Substitutions in a nanobody against phosphoglycolate phosphatase

The target is phosphoglycolate phosphatase from Pasteurellaceae.

Target sequence: MKAIYIFDFDGTLADTLPLAFMCFRETFLKFNGELLSNLEIEQHFGGSEQAIIEKVVKGSPEQKQQAVEFFYQLYQANHSLYADCPEKIRTMLSKLKQKGKKIAVFTGKGRRSLDYSLTALGLTDYFDLTVSDDDIEHSKPAPDGLLKILDHFELTSEQAIYFGDSQADVISGQQANVETIKIEWISNPTSQVIIKE

Starting nanobody, numbered sequentially along the chain: EVQLVESGGGLVQAGGSLRLSCAASGSFSRFLQEGWYRQAPGKQRVVVASININGITRYSNSVKGRFTISRDNAKNTVYLQMNSLKPEDTAVYYCWLEAGYRQEYWGQGTQVTVSS

A model of the two together, with the target as the first chain:
């Protein structure tokens, strides 16, 4: 029996990737003068939003910091228009809480965007721990976040299960020796949320 | 399924104008953004202009001030008014629509050729 259920956030628990793409697009347009496609933006993914912006945005450290601030303000201001959490996900989280299971998030998002999304979607109280990319040394597909969660709860990898929507999640789970399930809960609206116990 | 059909392309002399249209049909969960991309011979497809759900328009530096994107919600159609055309604007122009996560749709493309 699993004691802890660990989830990626974007594309797994919530439909938040269109919001992230819009915010990056506007940020790169404003600060680099370049209007990028979703594919071009996705090629820069790796690390937190701040890390991506600091890598891609041209200019002084001050200009890079201004871009980071612009991104997060835009993220917060546009959350309700671009993002949502399906009821099937809320139902699943509620059932796990009722069974006394620990629930955690391991995400590639930065801490600011994660906290904005949790607040905007009313999800904050479901999670016993959230680990953002800002909280670890090595980003996915490194296992750092999963190992941090296991250490926090004093659990073994056999007591945990991890759900994500990307190959980076699968690799991270393999490296942490945590059973990992690749899901399509958001990308396939007709998919059912079925959790192994 | 969403279908996008472009029209309005053709041959035009430098300094001239064209108006591209993209009609969307079918169903999707929501409309977040639409736009136009172009692909010149031997080059990658690049974004030209976009319009989001709030009506905010964006343009690449190469077309800013010359091209105007607009949307007719009643006809579910997006337009690209292309003025002061240059030979470097010669490309296949594609309509693009983003309805949600991994719900992106493309038209078949329409050729624009600008002669000097």
């Amino acid at each position: 029996m699993k004691a802890i259920y660990i989830f990626d956030f974007d594309g797994t628990l919530a439909d938040t990737l269109p919001l992230a793409f819009m915010c990056f697009r506007e940020t790169f347009l404003k600060f680099n003068g370049e209007l990028l496609s979703n594919l071009e933006i996705e090629q820069h993914f790796g690390g937190s939003e701040q890390a991506i912006i600091e890598k891609v945005v041209k200019g002084s450290p001050e200009q890079k910091q201004q871009a980071v601030e612009f991104f997060y303000q835009l993220y917060q201001a546009n959350h309700s228009l671009y993002a949502d959490c399906p009821e099937k996900i809320r139902t699943m989280l509620s059932k796990l809480k009722q069974k006394g299971k620990k629930i955690a998030v391991f995400t590639g998002k930065g801490r600011r965007s994660l906290d904005y999304s949790l607040t905007a979607l009313g999800l904050t109280d479901y999670f016993d721990l959230t680990v953002s990319d800002d909280d670890i040394e090595h980003s996915k597909p490194a296992p750092d976040g999963l190992l941090k969660i296991l250490d926090h709860f004093e659990l073994t990898s056999e007591q945990a299960i991890y759900f994500g929507d990307s190959q980076a999640d699968v690799i991270s789970g393999q490296q942490a020796n945590v059973e990992t399930i690749k899901i399509e809960w958001i990308s396939n609206p007709t998919s059912q949320v079925i959790i192994k116990e | 399924e969403v279908q996008l059909v472009e029209s309005g392309g053709g041959l035009v002399q430098a300094g001239g104008s064209l108006r591209l249209s993209c009609a969307a049909s079918g169903s999707f969960s929501r409309f977040l953004q639409e736009g136009w991309y172009r692909q010149a011979p031997g080059k990658q497809r690049v974004v030209v202009a976009s319009i989001n759900i709030n009506g905010i328009t964006r343009y690449s530096n190469s077309v800013k001030g010359r091209f105007t994107i607009s949307r007719d919600n009643a006809k579910n159609t997006v337009y690209l008014q292309m003025n002061s055309l240059k030979p470097e604007d010669t490309a296949v122009y594609y309509c693009w629509l983003e309805a949600g996560y991994r719900q992106e749709y493309w038209g078949q493309g329409t050729q624009v050729t600008v002669s000097s």

All structures and binding changes here are computed rather than measured, reflecting how a structure prediction model rates each variant's interface.

The first mutant is E98L/G100S, in CDR3. In the parent, the best design so far, Glu98 hydrogen-bonds to the target's Asn38 and Gly100 grazes its Pro18. The predicted effect is strongly negative. The model finds no reliable pose, so new contacts cannot be read. Leucine cannot replace a side-chain hydrogen bond, and serine may restrict a loop that glycine leaves flexible.

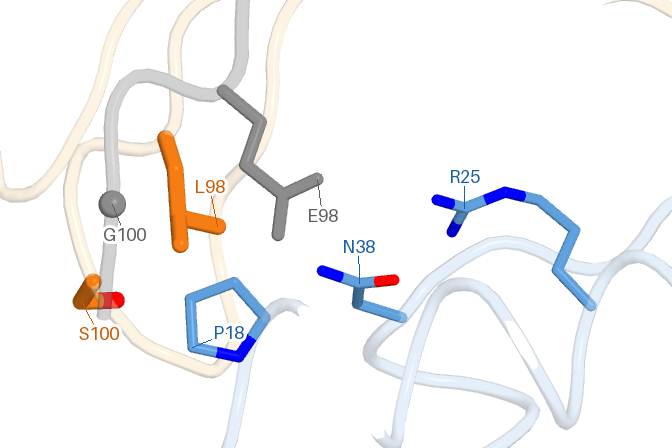
E98L/G100S, with old side chains in gray, new ones in orange and the target's Pro18, Arg25 and Asn38 in blue. Each close-up shows one of several predicted models, with close polar atoms joined by dashes; the description keeps to bonds found in a majority of the models.

Q33A/I53G/N54D replaces Gln33, which hydrogen-bonds to the target's Arg25, Ile53, which lies against its Leu81 and Tyr82, and Asn54, which brushes its Asn78 and Leu81. By the model, this mutant is about as likely to bind as the parent, which is retained. Ala33 and Gly53 make no lasting contact, while Asp54 settles against Leu81. Either the lost interactions contribute little or the aspartate offsets them.

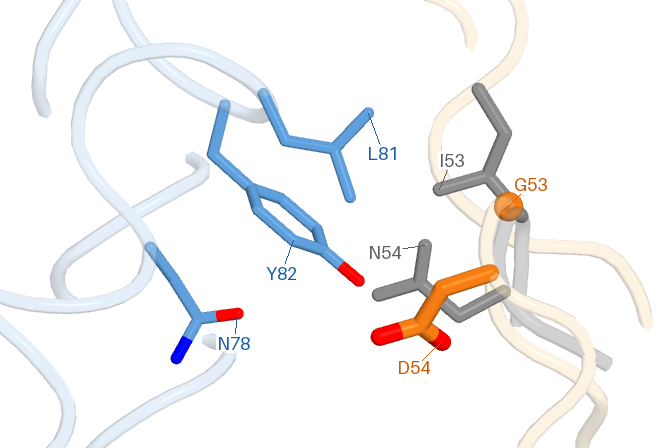
N54D and I53G beside the target's Asn78, Leu81 and Tyr82.

In L32M/E98D/Y101F, the original Leu32 rests on the target's Pro18 and Tyr82, and Glu98 bonds to its Asn38. Tyr101 lies among the target's Leu17, Pro18, Ile186 and Ser187 and hydrogen-bonds to Asp165. The mutant is much less likely to bind, by the model, and has no dependable pose. Conservative substitutions can still remove something specific: aspartate shortens the reach of the carboxylate, and phenylalanine lacks a hydrogen-bonding hydroxyl.

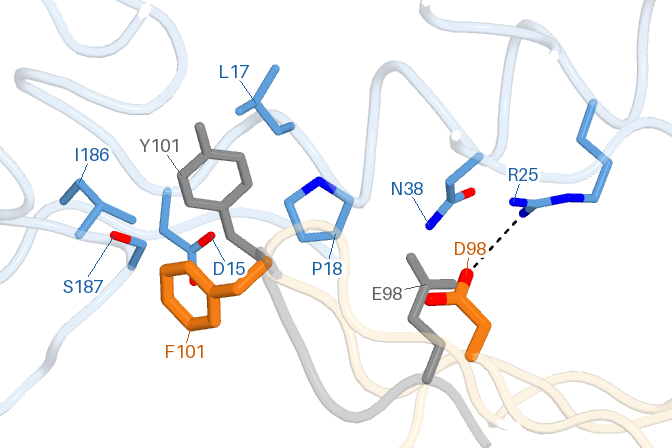
Y101F and E98D near the target's Asp15, Leu17, Pro18, Asn38 and Ile186.

R30W/S50M/E98L again replaces the partner of the target's Asn38. It also removes Arg30, which forms a salt bridge with the target's Asp15 and a hydrogen bond to its Tyr82 backbone, and Ser50, which just reaches its Leu35. The predicted effect is negative, and the placement is uncertain. Trading charged groups for large hydrophobic ones probably leaves polar partners unsatisfied.

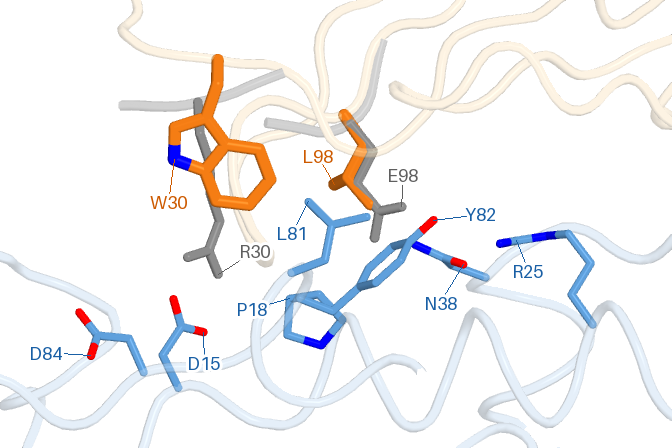
R30W and E98L laid onto the parent's pose, near the target's Asp15, Asn38 and Tyr82.

R30P/S50G/Y59F alters the same arginine and serine, along with Tyr59, which lightly touches the target's Leu29 and Leu35. Binding becomes far less likely in the model, with no clear pose. Proline is a plausible cause, since it removes the charge and constrains the CDR1 backbone, but it is not tested alone.

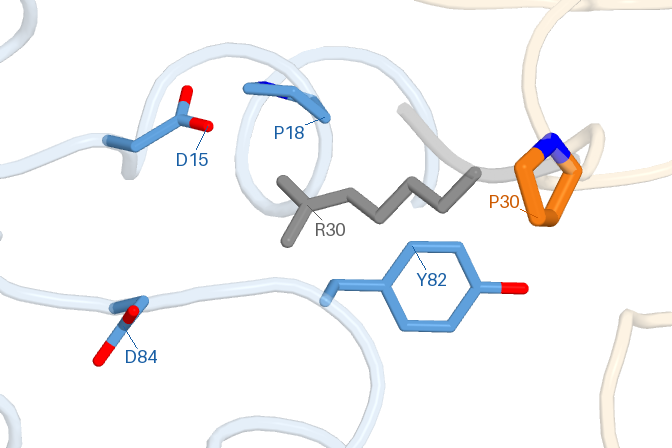
R30P near the target's Asp15, Pro18, Tyr82 and Asp84.

R58S/Y59Q/E104R changes Tyr59 together with Arg58, which pairs with the target's Glu26 and lies across its Leu29 and Leu35, and Glu104, which hydrogen-bonds to its Asn38. Here the predicted effect is sharply negative. No convincing complex emerges, so the lost salt bridge cannot be weighed against the lost aromatic ring or the charge reversal.

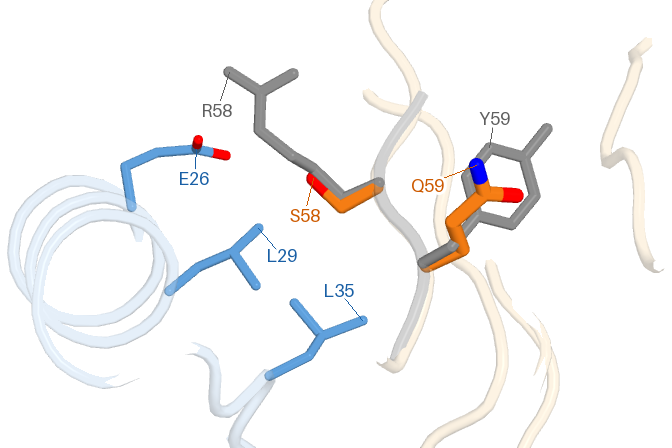
R58S and Y59Q laid onto the parent's pose, by the target's Glu26, Leu29 and Leu35.

Y101R/E104D replaces the CDR3 ring that bonds to the target's Asp165 and shortens the glutamate that reaches its Asn38. The model rates this mutant much less likely to bind and cannot place it securely. Although arginine might seem to suit a nearby aspartate, a flexible, charged chain may fill the partly hydrophobic site less well than a ring.

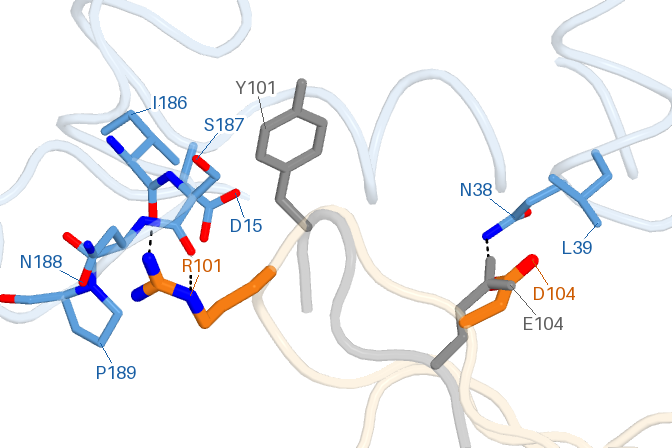
Y101R and E104D near the target's Asp15, Asn38, Ile186 and Ser187.

I53Y/R58N/Y59E remodels CDR2, where Ile53 meets the target's Leu81 and Tyr82, Arg58 pairs with its Glu26, and Tyr59 skirts its Leu29 and Leu35. A large negative effect is predicted, and the pose is unresolved. Tyrosine may be too bulky at position 53, and the other substitutions make the loop more negative near an acidic target residue.

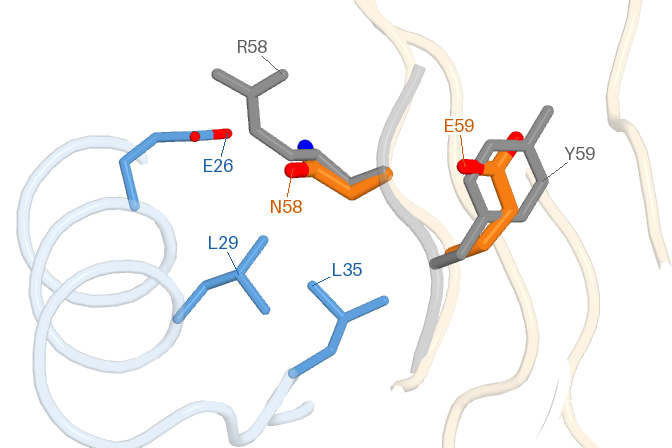
R58N and Y59E laid onto the parent's pose, beside the target's Glu26, Leu29 and Leu35.

I53L/Y101R/E104Q affects the contacts of Ile53 with the target's Leu81 and Tyr82, Tyr101 with its Asp165, and Glu104 with its Asn38. This mutant is far less likely to bind, by the model, and lacks a trustworthy pose. Because the other substitutions are mild, suspicion falls on Arg101, although position 104 has changed alongside it both times.

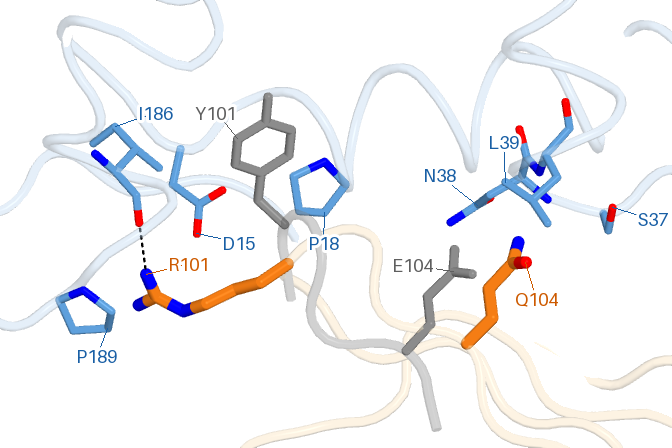
Y101R and E104Q near the target's Asp15, Pro18, Asn38 and Ile186.

G55D/A99V/Y101R combines replacement of the same tyrosine with substitutions at Gly55 and Ala99, neither of which has a persistent target contact. The predicted effect is again strongly negative, with no settled pose. The nanobody's Glu104 is intact this time, which strengthens the case against Arg101, though the other substitutions could distort their loops.

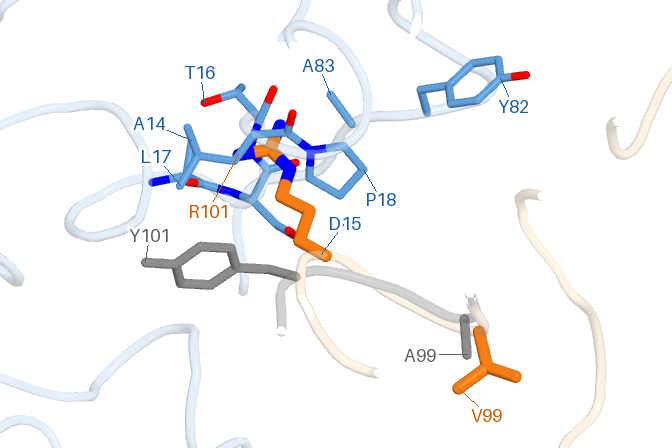
Y101R and A99V laid onto the parent's pose, near the target's Asp15, Leu17, Pro18 and Tyr82.

I53Y/N54I enlarges the residue lying against the target's Leu81 and Tyr82 and replaces the polar one at the edge of its Asn78 and Leu81. Predicted binding is much less likely, and no firm pose is found. Since Gly53/Asp54 was tolerated, this part of CDR2 seems to accept a loss of bulk more readily than a gain.

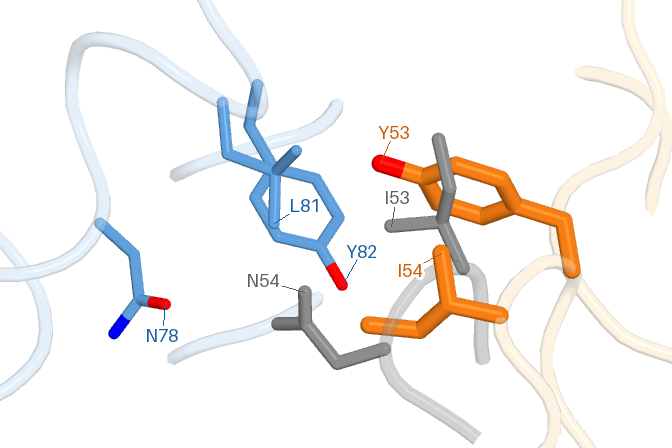
I53Y and N54I beside the target's Asn78, Leu81 and Tyr82.

L32Y/R58T replaces the leucine resting on the target's Pro18 and Tyr82 and the arginine paired with its Glu26. By the model, the mutant is less likely to bind, so the starting design remains the parent. The pose is uncertain. Tyrosine may crowd the leucine's site, and threonine cannot form a salt bridge.

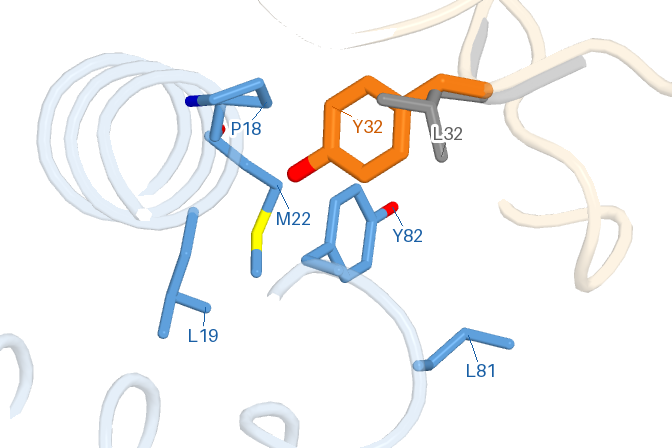
L32Y laid onto the parent's pose, among the target's Pro18, Met22, Leu81 and Tyr82.

N52Y/I53V/Y101H changes Asn52, which only grazes the target's Tyr82, Ile53, which sits on its Leu81 and Tyr82, and Tyr101, which bonds to its Asp165. The predicted effect is strongly positive, and this mutant becomes the parent. Tyr52 lies against the target's Met22 and Glu26 and hydrogen-bonds to the latter, while Val53 keeps only light contact with Leu81 and Tyr82. His101 hydrogen-bonds through its backbone to the target's Asp15, bonds to the Ile186 backbone and touches Pro189. The nanobody's Arg102 now meets the target's Leu17.

The tyrosine probably helps by covering helix surface that asparagine could not reach. Histidine offers both a ring and a polar group, whereas phenylalanine and arginine each offer only one of these. The separate contributions are unknown.

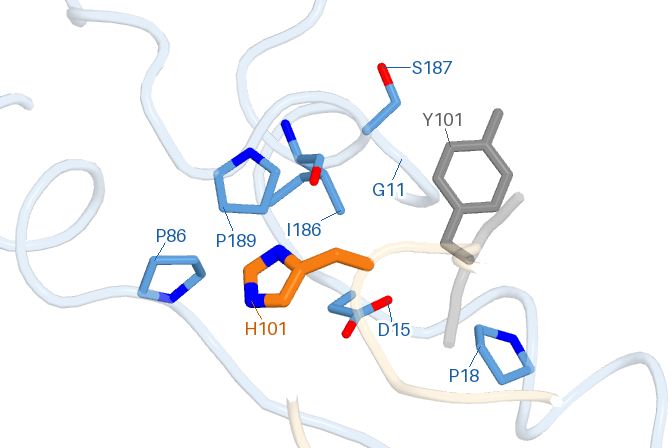
Y101H near the target's Gly11, Asp15, Ile186, Ser187 and Pro189.

F28Y/R58S replaces Phe28, which has no stable target contact, and Arg58, which spans the target's Glu26, Leu29 and Leu35. The mutant is more likely to bind, by the model, and both substitutions are carried forward. Tyr28 remains out of contact, and Ser58 hydrogen-bonds to Glu26. Elsewhere, the nanobody's Leu32 backbone bonds to the target's Tyr82, its Asn54 bonds to Asn78, and its Val47 touches Ser37. These changes suggest a small shift in seating but do not clearly explain the gain. The salt bridge appears dispensable here, perhaps because Tyr52 also engages Glu26.

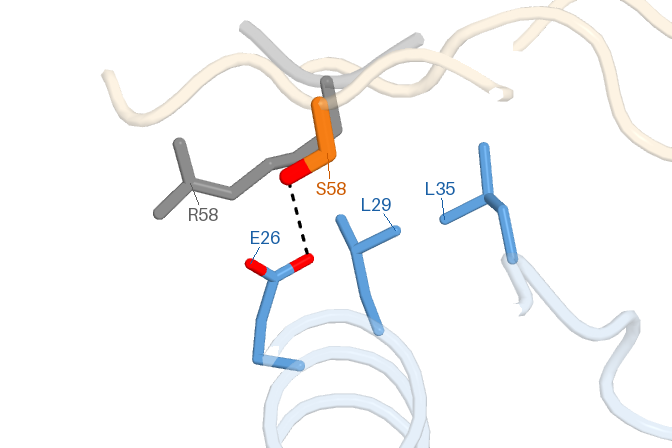
R58S beside the target's Glu26, Leu29 and Leu35.

Q33D/S58R/Q103R changes Gln33 and Ser58, which hydrogen-bond to the target's Arg25 and Glu26 respectively, and Gln103, which skims its Ile186, Ser187 and Pro189. The predicted effect is positive, and the mutant replaces the parent. Asp33 touches and hydrogen-bonds to the target's Tyr82. Arg58 recovers its original contacts, and Arg103 forms a salt bridge with the target's Asp15 while lying against Ser187 and Pro189. The nanobody's Tyr52 also reaches the target's Arg25, but the recent Leu32 and Asn54 hydrogen bonds disappear, as does a contact between its Trp96 and the target's Asn38. Better charge pairing plausibly outweighs these losses, though no single substitution can be credited.

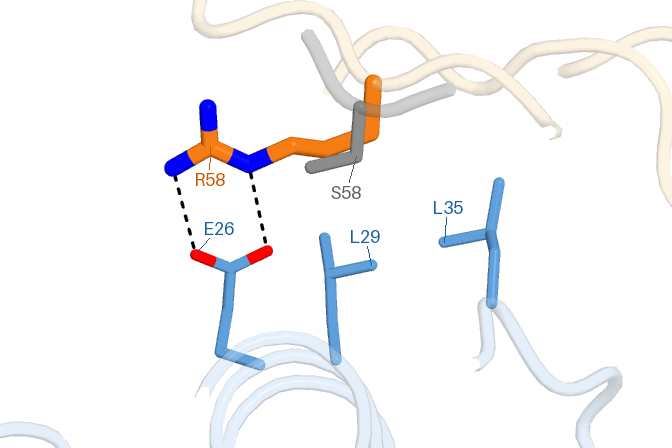
S58R beside the target's Glu26, Leu29 and Leu35.

This mutant, F28Y/Q33D/N52Y/I53V/Y101H/Q103R relative to the start, is the best overall. It has a confidently modelled interface and is predicted to be far more likely to bind than the starting nanobody.

Final sequence: EVQLVESGGGLVQAGGSLRLSCAASGSYSRFLDEGWYRQAPGKQRVVVASIYVNGITRYSNSVKGRFTISRDNAKNTVYLQMNSLKPEDTAVYYCWLEAGHRREYWGQGTQVTVSS

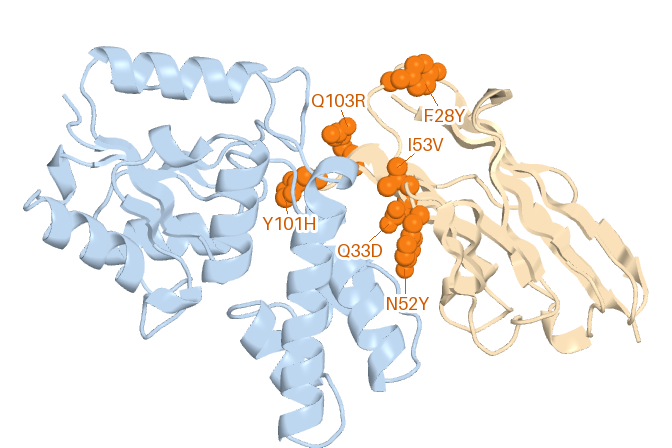
The final complex, with the target in pale blue, the nanobody in pale orange and side chains that differ from the start as orange spheres.

For this target, the predictions favor a binder that combines hydrophobic contact with well-placed charges. In CDR1, Arg30, Leu32 and Asp33 surround the target's Tyr82, with the leucine also covering Pro18. In CDR2, they favor a hydrogen-bonding aromatic at 52 against the target's Met22, Arg25 and Glu26, a modest side chain such as valine at 53, and a partner for Glu26 at 58, either arginine or, in one background, serine. Framework Tyr37 and Val47 meet the target's Ser37 and Leu35. In CDR3, the favored pattern is glutamate at 98 for the target's Asn38, a polar ring at 101 near Ile186 and Asp165, and arginines at 102 and 103 for Glu42 and Asp15.

The predictions disfavor mutants that replace Arg30, Glu98 or Glu104, put tyrosine at 32 or 53, or put arginine or phenylalanine at 101. Because every substitution was tested with others, these preferences are firmer for the combinations than for any single residue.